The site on this DUF6074 family protein, from an unclassified Bradyrhizobium, poses a mixed chemical problem. Its largely helical surface carries a tryptophan and several aliphatic side chains among arginines and glutamates, so an antibody Fv has to cover nonpolar surface while leaving nearby charges paired or solvated. All structures and binding changes here are computed predictions, not measurements.

Target: MADIIAFPIVRRRAFIRRQATRVAELNTVAGERYIRQQVSCQAESMRRKGIAERQIAFETIAMEAAIRAALWVTKQDLPGGCT

Starting Fv: VH: QVQLPESGPRLVKPSETLSLTCSVSGESISNDELIWTWIRQHPGKGLEWIGNIDYDGNTGYSPSLKTRLTISIDTSKNQFYLRLNSATAADTAVYYCARLHYSPVDDGKVTVGMDVWGQGTTVTVSS VL: DIVMTQSPLSLPVTPGEPASISCRSSQSLVSATGKNYLDWYLQKPGQSPQLLIYLASNRESGVPDRFSGSGSGTYFTLKISRVEAEDVGVYYCMQNLHTPFTFGQGTKVEIK

Predicted starting complex, target first:
Amino acid sequence: MADIIAFPIVRRRAFIRRQATRVAELNTVAGERYIRQQVSCQAESMRRKGIAERQIAFETIAMEAAIRAALWVTKQDLPGGCT
Amino acid sequence: QVQLPESGPRLVKPSETLSLTCSVSGESISNDELIWTWIRQHPGKGLEWIGNIDYDGNTGYSPSLKTRLTISIDTSKNQFYLRLNSATAADTAVYYCARLHYSPVDDGKVTVGMDVWGQGTTVTVSS
Amino acid sequence: DIVMTQSPLSLPVTPGEPASISCRSSQSLVSATGKNYLDWYLQKPGQSPQLLIYLASNRESGVPDRFSGSGSGTYFTLKISRVEAEDVGVYYCMQNLHTPFTFGQGTKVEIK
Repeated sequence: MADIIAFPIVRRRAFIRRQATRVAELNTVAGERYIRQQVSCQAESMRRKGIAERQIAFETIAMEAAIRAALWVTKQDLPGGCT
Repeated sequence: QVQLPESGPRLVKPSETLSLTCSVSGESISNDELIWTWIRQHPGKGLEWIGNIDYDGNTGYSPSLKTRLTISIDTSKNQFYLRLNSATAADTAVYYCARLHYSPVDDGKVTVGMDVWGQGTTVTVSS
Repeated sequence: DIVMTQSPLSLPVTPGEPASISCRSSQSLVSATGKNYLDWYLQKPGQSPQLLIYLASNRESGVPDRFSGSGSGTYFTLKISRVEAEDVGVYYCMQNLHTPFTFGQGTKVEIK
């Protein structure tokens, strides 16, 4: 039987940008928790589709890195704006 | 063979705008795995991150500079730019442009870092 | 902002002997997938910084294997197993987990 091959998550550019935008709205702890939850959600979705664990591991690491890179070019709002 | 020469005036008067150009050679600035970065180094001090820009023009700025800072990109010229308004003596530094590269690799490894730097250009803010 | 603190700030060395530089961060540098977003850079006299180590422990292409990075969370170490004359310069750790990217103060390595 042929292995099922996933569409690369990093090529879902609008999805990646939405994740980065959401993380930028959260404090550091909540933002990291959000990324972890989204990565886990994608891994479970791929697992349910029968994608091999090696490819799932590659895709989730690449996804997190892509979200991180998008954050590096995302404006960050400071909570509590006392100025 | 990728090179990132910085150019611009070496002397800037207080209250004027500091403007620099980074000219990218040896590769296209239009690459979605790359982020273009400005870094500066003050006399007798360490390195300070200024900001990032991607090929779509999305930017992330240092909070300490963001009110005076504009980073822009021109993909047709293969260049990106730094503008820092209302210069003061505190802006005297060596300014570097750098390439921030990241990519996933097949075995689950990730490459991340500023792997190419320009030679640096000294800007002095003085009357 | 994540504060990066290096120790020592000045490190005189004898060629052929080992050297070690530490870097502490005010917050954990561990990402959601367990990667430590910590780089090491070397700035040789009169030169631009160059990347030595990325993600705490990975050597950049062309960097000699006498350089090694280790650590996790908030404490990181760069080791040179056998210092050579060409290793002199200022070493910087940098975190790139969260913007603003922040550097340590630098460690000046020089021959005794």

Numbering runs sequentially along each chain and follows no antibody scheme. At the start, target W72 is surrounded by VH I35, L100 and V112 and by VL Y37, T99 and F101, with hydrogen bonds involving VH N52 and the backbone of VL N96. VH D32 and D56 form salt bridges with target R13, and VL T33 hydrogen-bonds to target E64. Each mutant is made from, and compared with, the best design so far, called the parent sequence.

VL L97Q + VL F101I is predicted to bind far more weakly. In the parent, these CDR-L3 residues lie against target R68 and W72, respectively. The mutant cannot be placed reliably, so its contacts are unknown. Losing nonpolar surface beside the arginine, or an aromatic ring beside the tryptophan, could each be responsible.

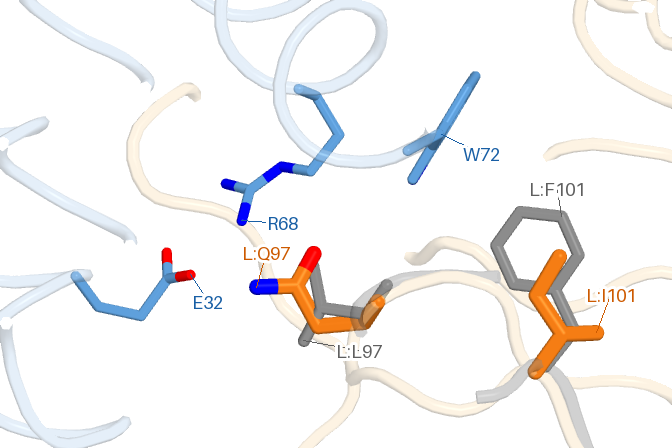
VL L97Q + VL F101I overlaid on the parent pose, with old side chains gray, new ones orange, and target E32, R68 and W72 blue. These views use one predicted model apiece and draw its polar contacts as dashes; only those that persist from model to model count as bonds in the text.

With VH D106W + VL K35Y, predicted binding is essentially unchanged. VH D106 has no consistent partner, whereas the tryptophan reaches target F58. The tyrosine takes over the lysine's contact with target I61, and the VL L97 backbone gains a hydrogen bond to target R68. The added contacts bring no evident benefit, and the parent sequence stays.

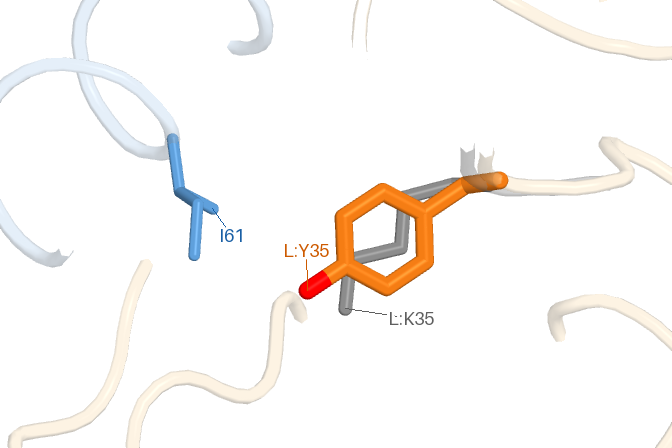
VL K35Y beside target I61.

VH P104V + VL F101Y performs like the parent in silico and is set aside. The valine meets target A62 and A65 where the proline meets F58 and A62, and the tyrosine only grazes target W72. The pose shifts: VH I35 leaves target A69 and V73, VH N52 trades its hydrogen bond to target W72 for packing, and VH T59 forms a backbone hydrogen bond with target T74. Gains and losses may cancel.

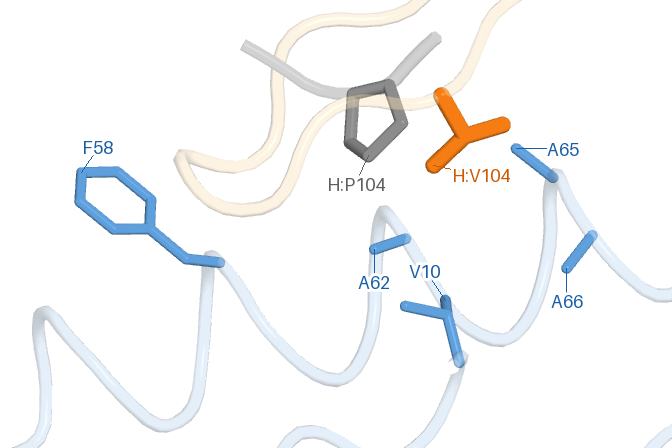
VH P104V with target F58, A62 and A65.

VH N52D + VL V30A is predicted to impair binding severely. VH N52 hydrogen-bonds to the backbone of target W72, while VL V30 has no lasting target contact. Aspartate lacks the amide's hydrogen-bond donor and adds a charge, which may explain the loss. No dependable pose emerges, however, and an effect of the alanine on CDR-L1 cannot be excluded.

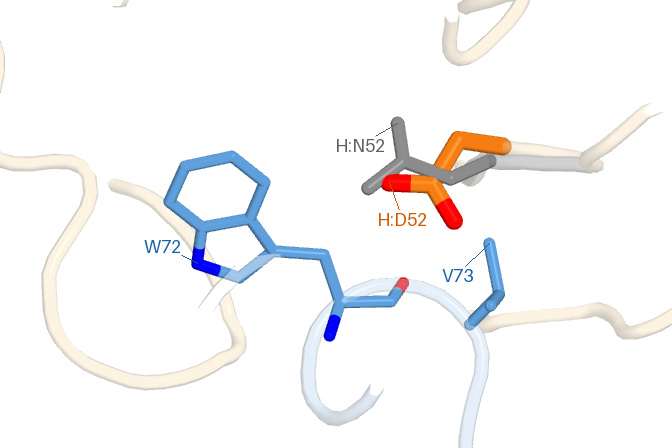
VH N52D overlaid on the parent pose, with target W72 and V73.

VH N58R outperforms the parent in silico. The arginine keeps the asparagine's contact with target V73 and also lies against target R17. Its longer side chain may supply useful packing, but two positive charges now sit close together and VH D56 loses its salt bridge to target R13, so the contacts explain the gain only partly. This mutant becomes the parent sequence.

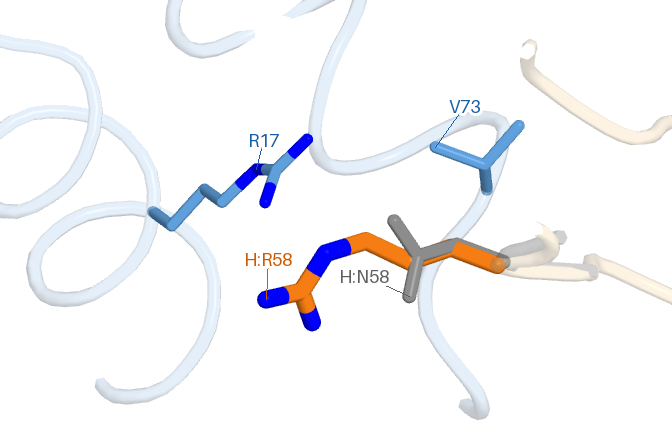
VH N58R with target R17 and V73.

VH Y102T leaves predicted binding about where it is. The CDR-H3 tyrosine only brushes target A65 and A66, while the smaller threonine sits against target A69 and W72. Elsewhere, a salt bridge between VH K66 and target D77 disappears. The ring seems dispensable, but the parent sequence is kept.

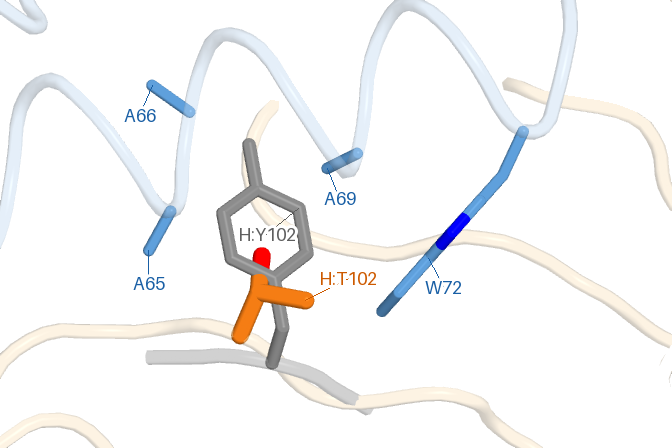
VH Y102T with target A65, A66, A69 and W72.

For VH Y55N + VL Y37T, predicted binding is greatly reduced, and the complex has no trustworthy pose. In the parent, VH Y55 is at the fringe of target R13 and R17, whereas VL Y37 hydrogen-bonds to target E64 and rests on R68 and W72. Threonine is probably too short to do both jobs, making the VL mutation the likelier cause, though neither is tested alone.

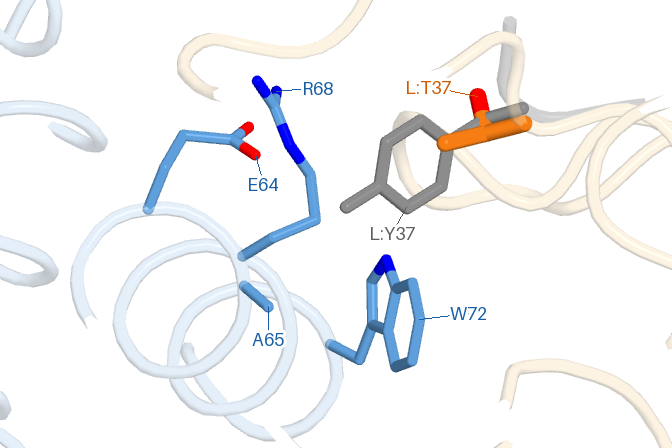
VL Y37T overlaid on the parent pose, with target E64, R68 and W72.

VH Y55H + VH Y102D underperforms by a wide margin in silico. Both parent tyrosines make only glancing contacts, and the mutant's placement is too uncertain to read. Since threonine is tolerated at VH 102, loss of that ring alone is an unlikely explanation. A carboxylate facing the target's alanines may be costly to desolvate, and the histidine may also contribute.

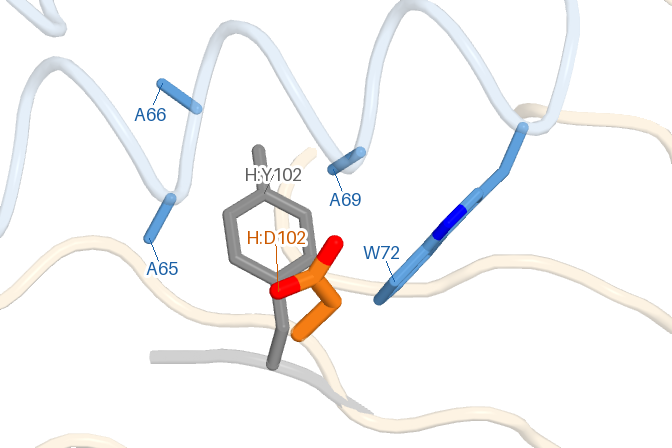
VH Y102D overlaid on the parent pose, with target A65, A66, A69 and W72.

VH I35W + VH L100W is predicted to bind much more weakly. VH W35 gains a hydrogen bond to the backbone of target A69 but gives up the isoleucine's contact with target W72, which VH W100 still touches. Target W72 also loses VL Y37 and its hydrogen bonds with VH N52 and VL N96. Together, the two bulky rings probably overfill the pocket that receives it.

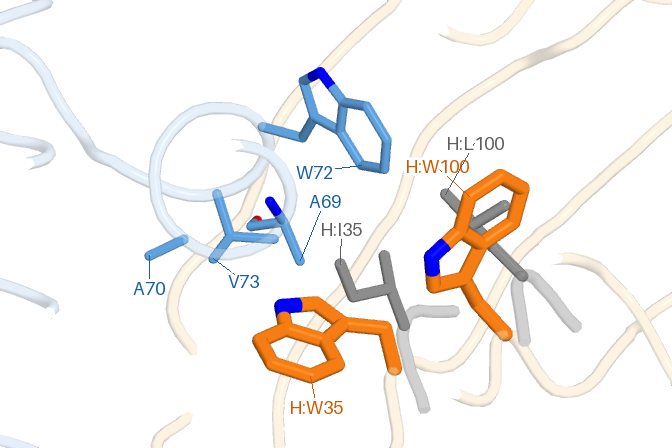
VH I35W + VH L100W with target A69, W72 and V73.

VH T59S makes no appreciable difference to predicted binding and is not retained. The threonine skims target V73, T74 and K75, and the serine mutant forms backbone-to-backbone hydrogen bonds with V73 and K75. Such bonds may merely replace ones made with water.

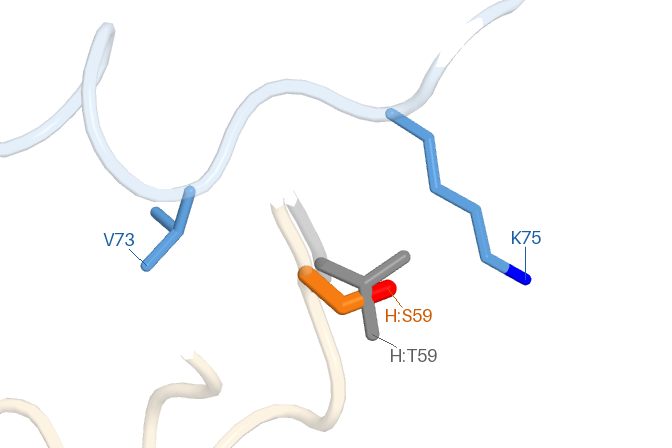
VH T59S with target V73 and K75.

VH G60L + VH Y102T is predicted to improve binding. Leucine covers target W72 and V73, which glycine hardly reaches, and threonine again meets target A69 and W72. VL T33 gains target V39, while target W72 loses its VL N96 hydrogen bond and VL T99 contact. VH Y102T alone is neutral in the same parent, so the leucine's added nonpolar surface is the likely source of the gain, possibly helped by the threonine. Both mutations enter the parent sequence.

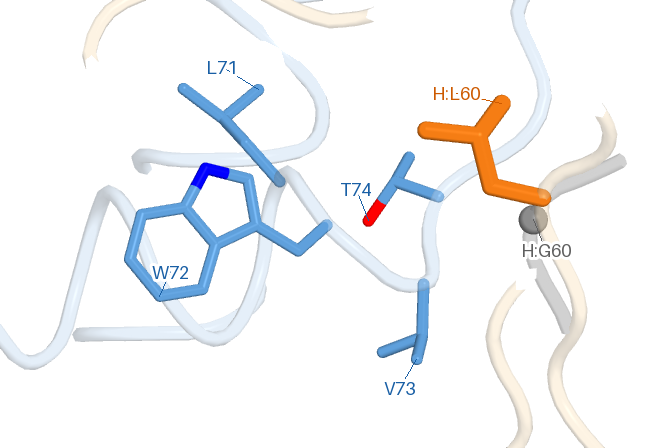
VH G60L with target L71, W72, V73 and T74.

VH T59S + VH G108L is on a par with the new parent in silico. The serine stays in marginal contact with target V73 and K75. The leucine reaches target R54 and F58, where glycine only approaches F58, but covering this edge of the site appears to add little. Neither mutation is kept.

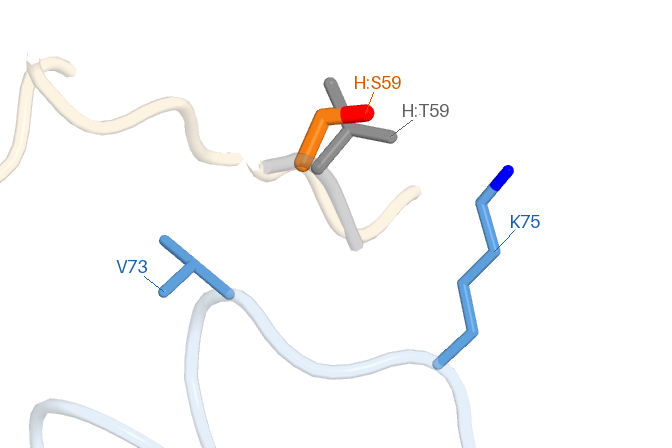
VH T59S beside target V73 and K75.

With VH V105N + VL K35Q, predicted binding is improved. Neither residue at VH 105 has a steady target partner, and glutamine at VL 35 lies against target I61 just as lysine does. VL H98 loses its contact with target T28. These contacts do not explain the gain. Removing a charge beside the isoleucine, or making CDR-H3 more polar, are possibilities that this pair cannot separate. Both mutations are carried forward.

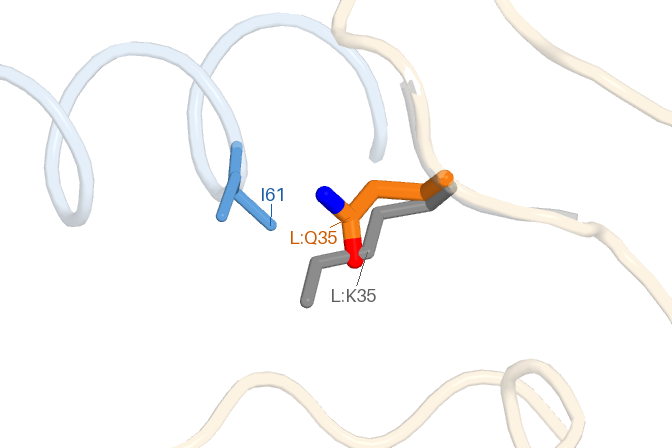
VL K35Q beside target I61.

VH D32F + VH R58K is predicted to bind about as tightly as the parent sequence, which stays in place. Phenylalanine still touches target R13 but cannot keep the aspartate's salt bridge. Lysine retains target V73 and leaves R17, and the bridge from VH D56 to target R17 is lost too. These ion pairs seem dispensable here, although reduced repulsion at VH 58 could mask their loss.

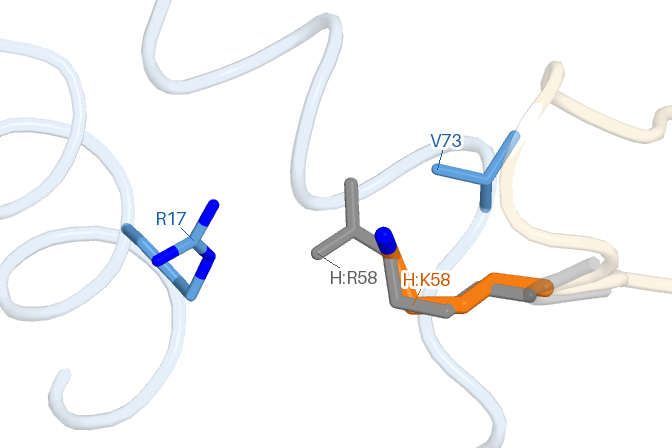
VH R58K with target R17 and V73.

Predicted binding is effectively unchanged by VH L100M. Methionine lies against target W72 as leucine does, suggesting that a flexible nonpolar side chain of similar size serves equally well in this wall of the pocket. The parent keeps leucine.

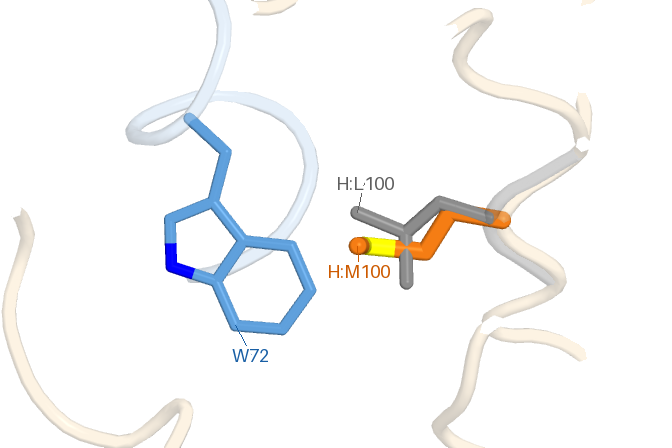
VH L100M beside target W72.

VH D54W + VH R58D sharply reduces predicted binding and yields no reliable pose. Both parent residues touch target V73, and VH R58 also meets target R17. Aspartate might look like a natural partner for that arginine, but it shortens the side chain and puts another acid near VH D56. Either that or the tryptophan's bulk could disturb CDR-H2.

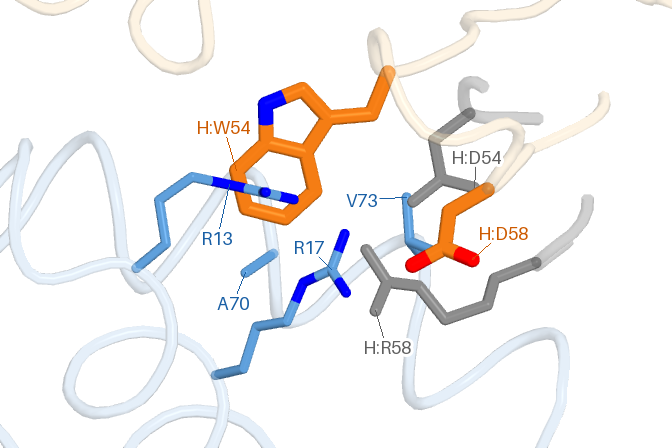
VH D54W + VH R58D overlaid on the parent pose, with target R13, R17 and V73.

VH D54Y + VH T59W roughly matches the parent in silico and is not adopted. Tyrosine preserves the aspartate's contact with target V73, and tryptophan settles against target K75, which threonine only skims. VH 54 can evidently accommodate an aromatic ring in this combination, though the added surface brings no clear advantage.

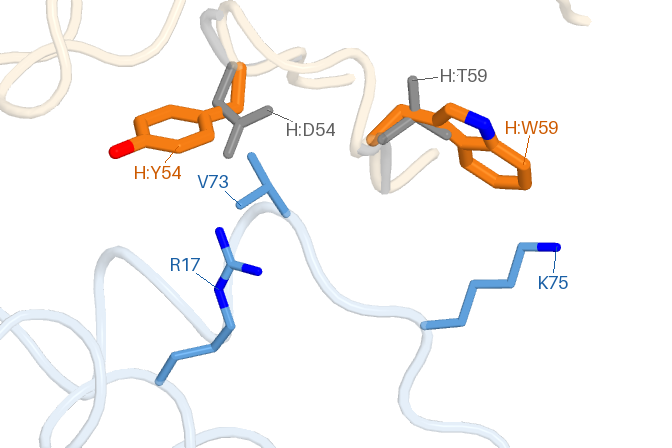
VH D54Y + VH T59W with target R17, V73 and K75.

VH T102F + VH G108P underperforms in silico. Phenylalanine keeps target A69 but loses the threonine's contact with W72, while proline, like glycine, scarcely meets target F58. VH P104 moves from target F58 to V10, and VH D32 loses its packing against target R13. The larger ring or the stiffer backbone may reposition CDR-H3.

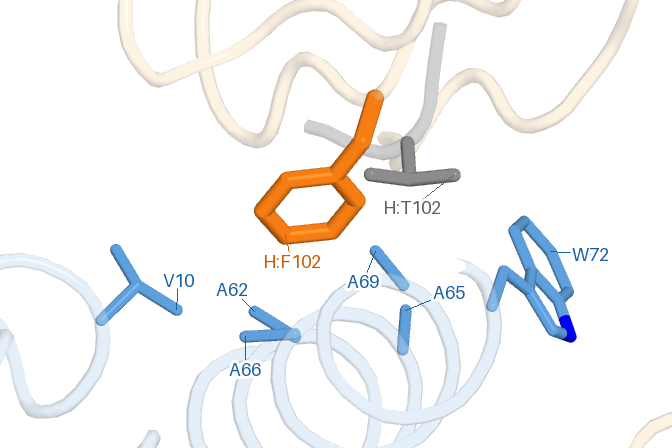
VH T102F with target V10, A65, A69 and W72.

The best design is the starting Fv with VH N58R + VH G60L + VH Y102T + VH V105N + VL K35Q. It far outperforms the start in silico, and its interface is predicted with confidence.

Final Fv: VH: QVQLPESGPRLVKPSETLSLTCSVSGESISNDELIWTWIRQHPGKGLEWIGNIDYDGRTLYSPSLKTRLTISIDTSKNQFYLRLNSATAADTAVYYCARLHTSPNDDGKVTVGMDVWGQGTTVTVSS VL: DIVMTQSPLSLPVTPGEPASISCRSSQSLVSATGQNYLDWYLQKPGQSPQLLIYLASNRESGVPDRFSGSGSGTYFTLKISRVEAEDVGVYYCMQNLHTPFTFGQGTKVEIK

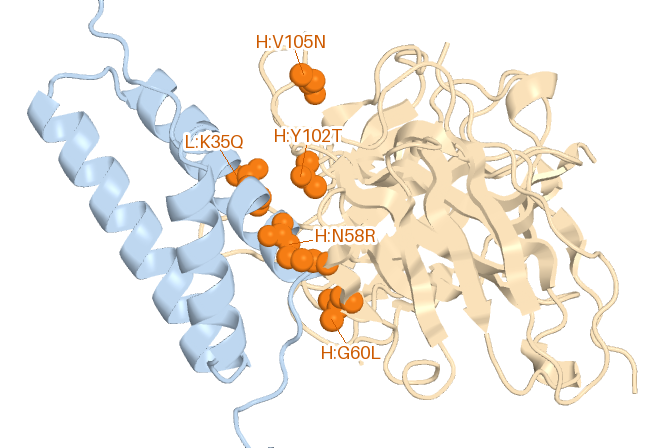
The final complex, with the target pale blue, the Fv pale orange, and side chains that differ from the start as orange spheres.

The predictions favor a close-fitting, mostly nonpolar pocket around target A69, W72 and V73. It is lined by medium-sized aliphatic residues at VH 35, 60, 100 and 112 and by the rings of VL Y37 and F101, with VH N52 supplying an amide for the target backbone. Leucine or methionine suits VH 100, and a small, uncharged threonine fits VH 102. At VH 58 the predictions favor arginine despite the neighboring target R17, with lysine tolerated in one pairing. On the other side, CDR-L1 offers small hydrogen-bonding residues, VL S31 and T33, to target E64. Neutral amides at VL 35 and VH 105 are favored as a pair.

The predictions disfavor crowding the pocket with two tryptophans. On the evidence of double mutants only, they also argue against aspartate at VH 52, 58 or 102, against shrinking VL Y37 or F101, and against combining phenylalanine at VH 102 with proline at VH 108. Extra contacts at the rim, near target F58 or K75, bring no predicted gain in the mutants that make them.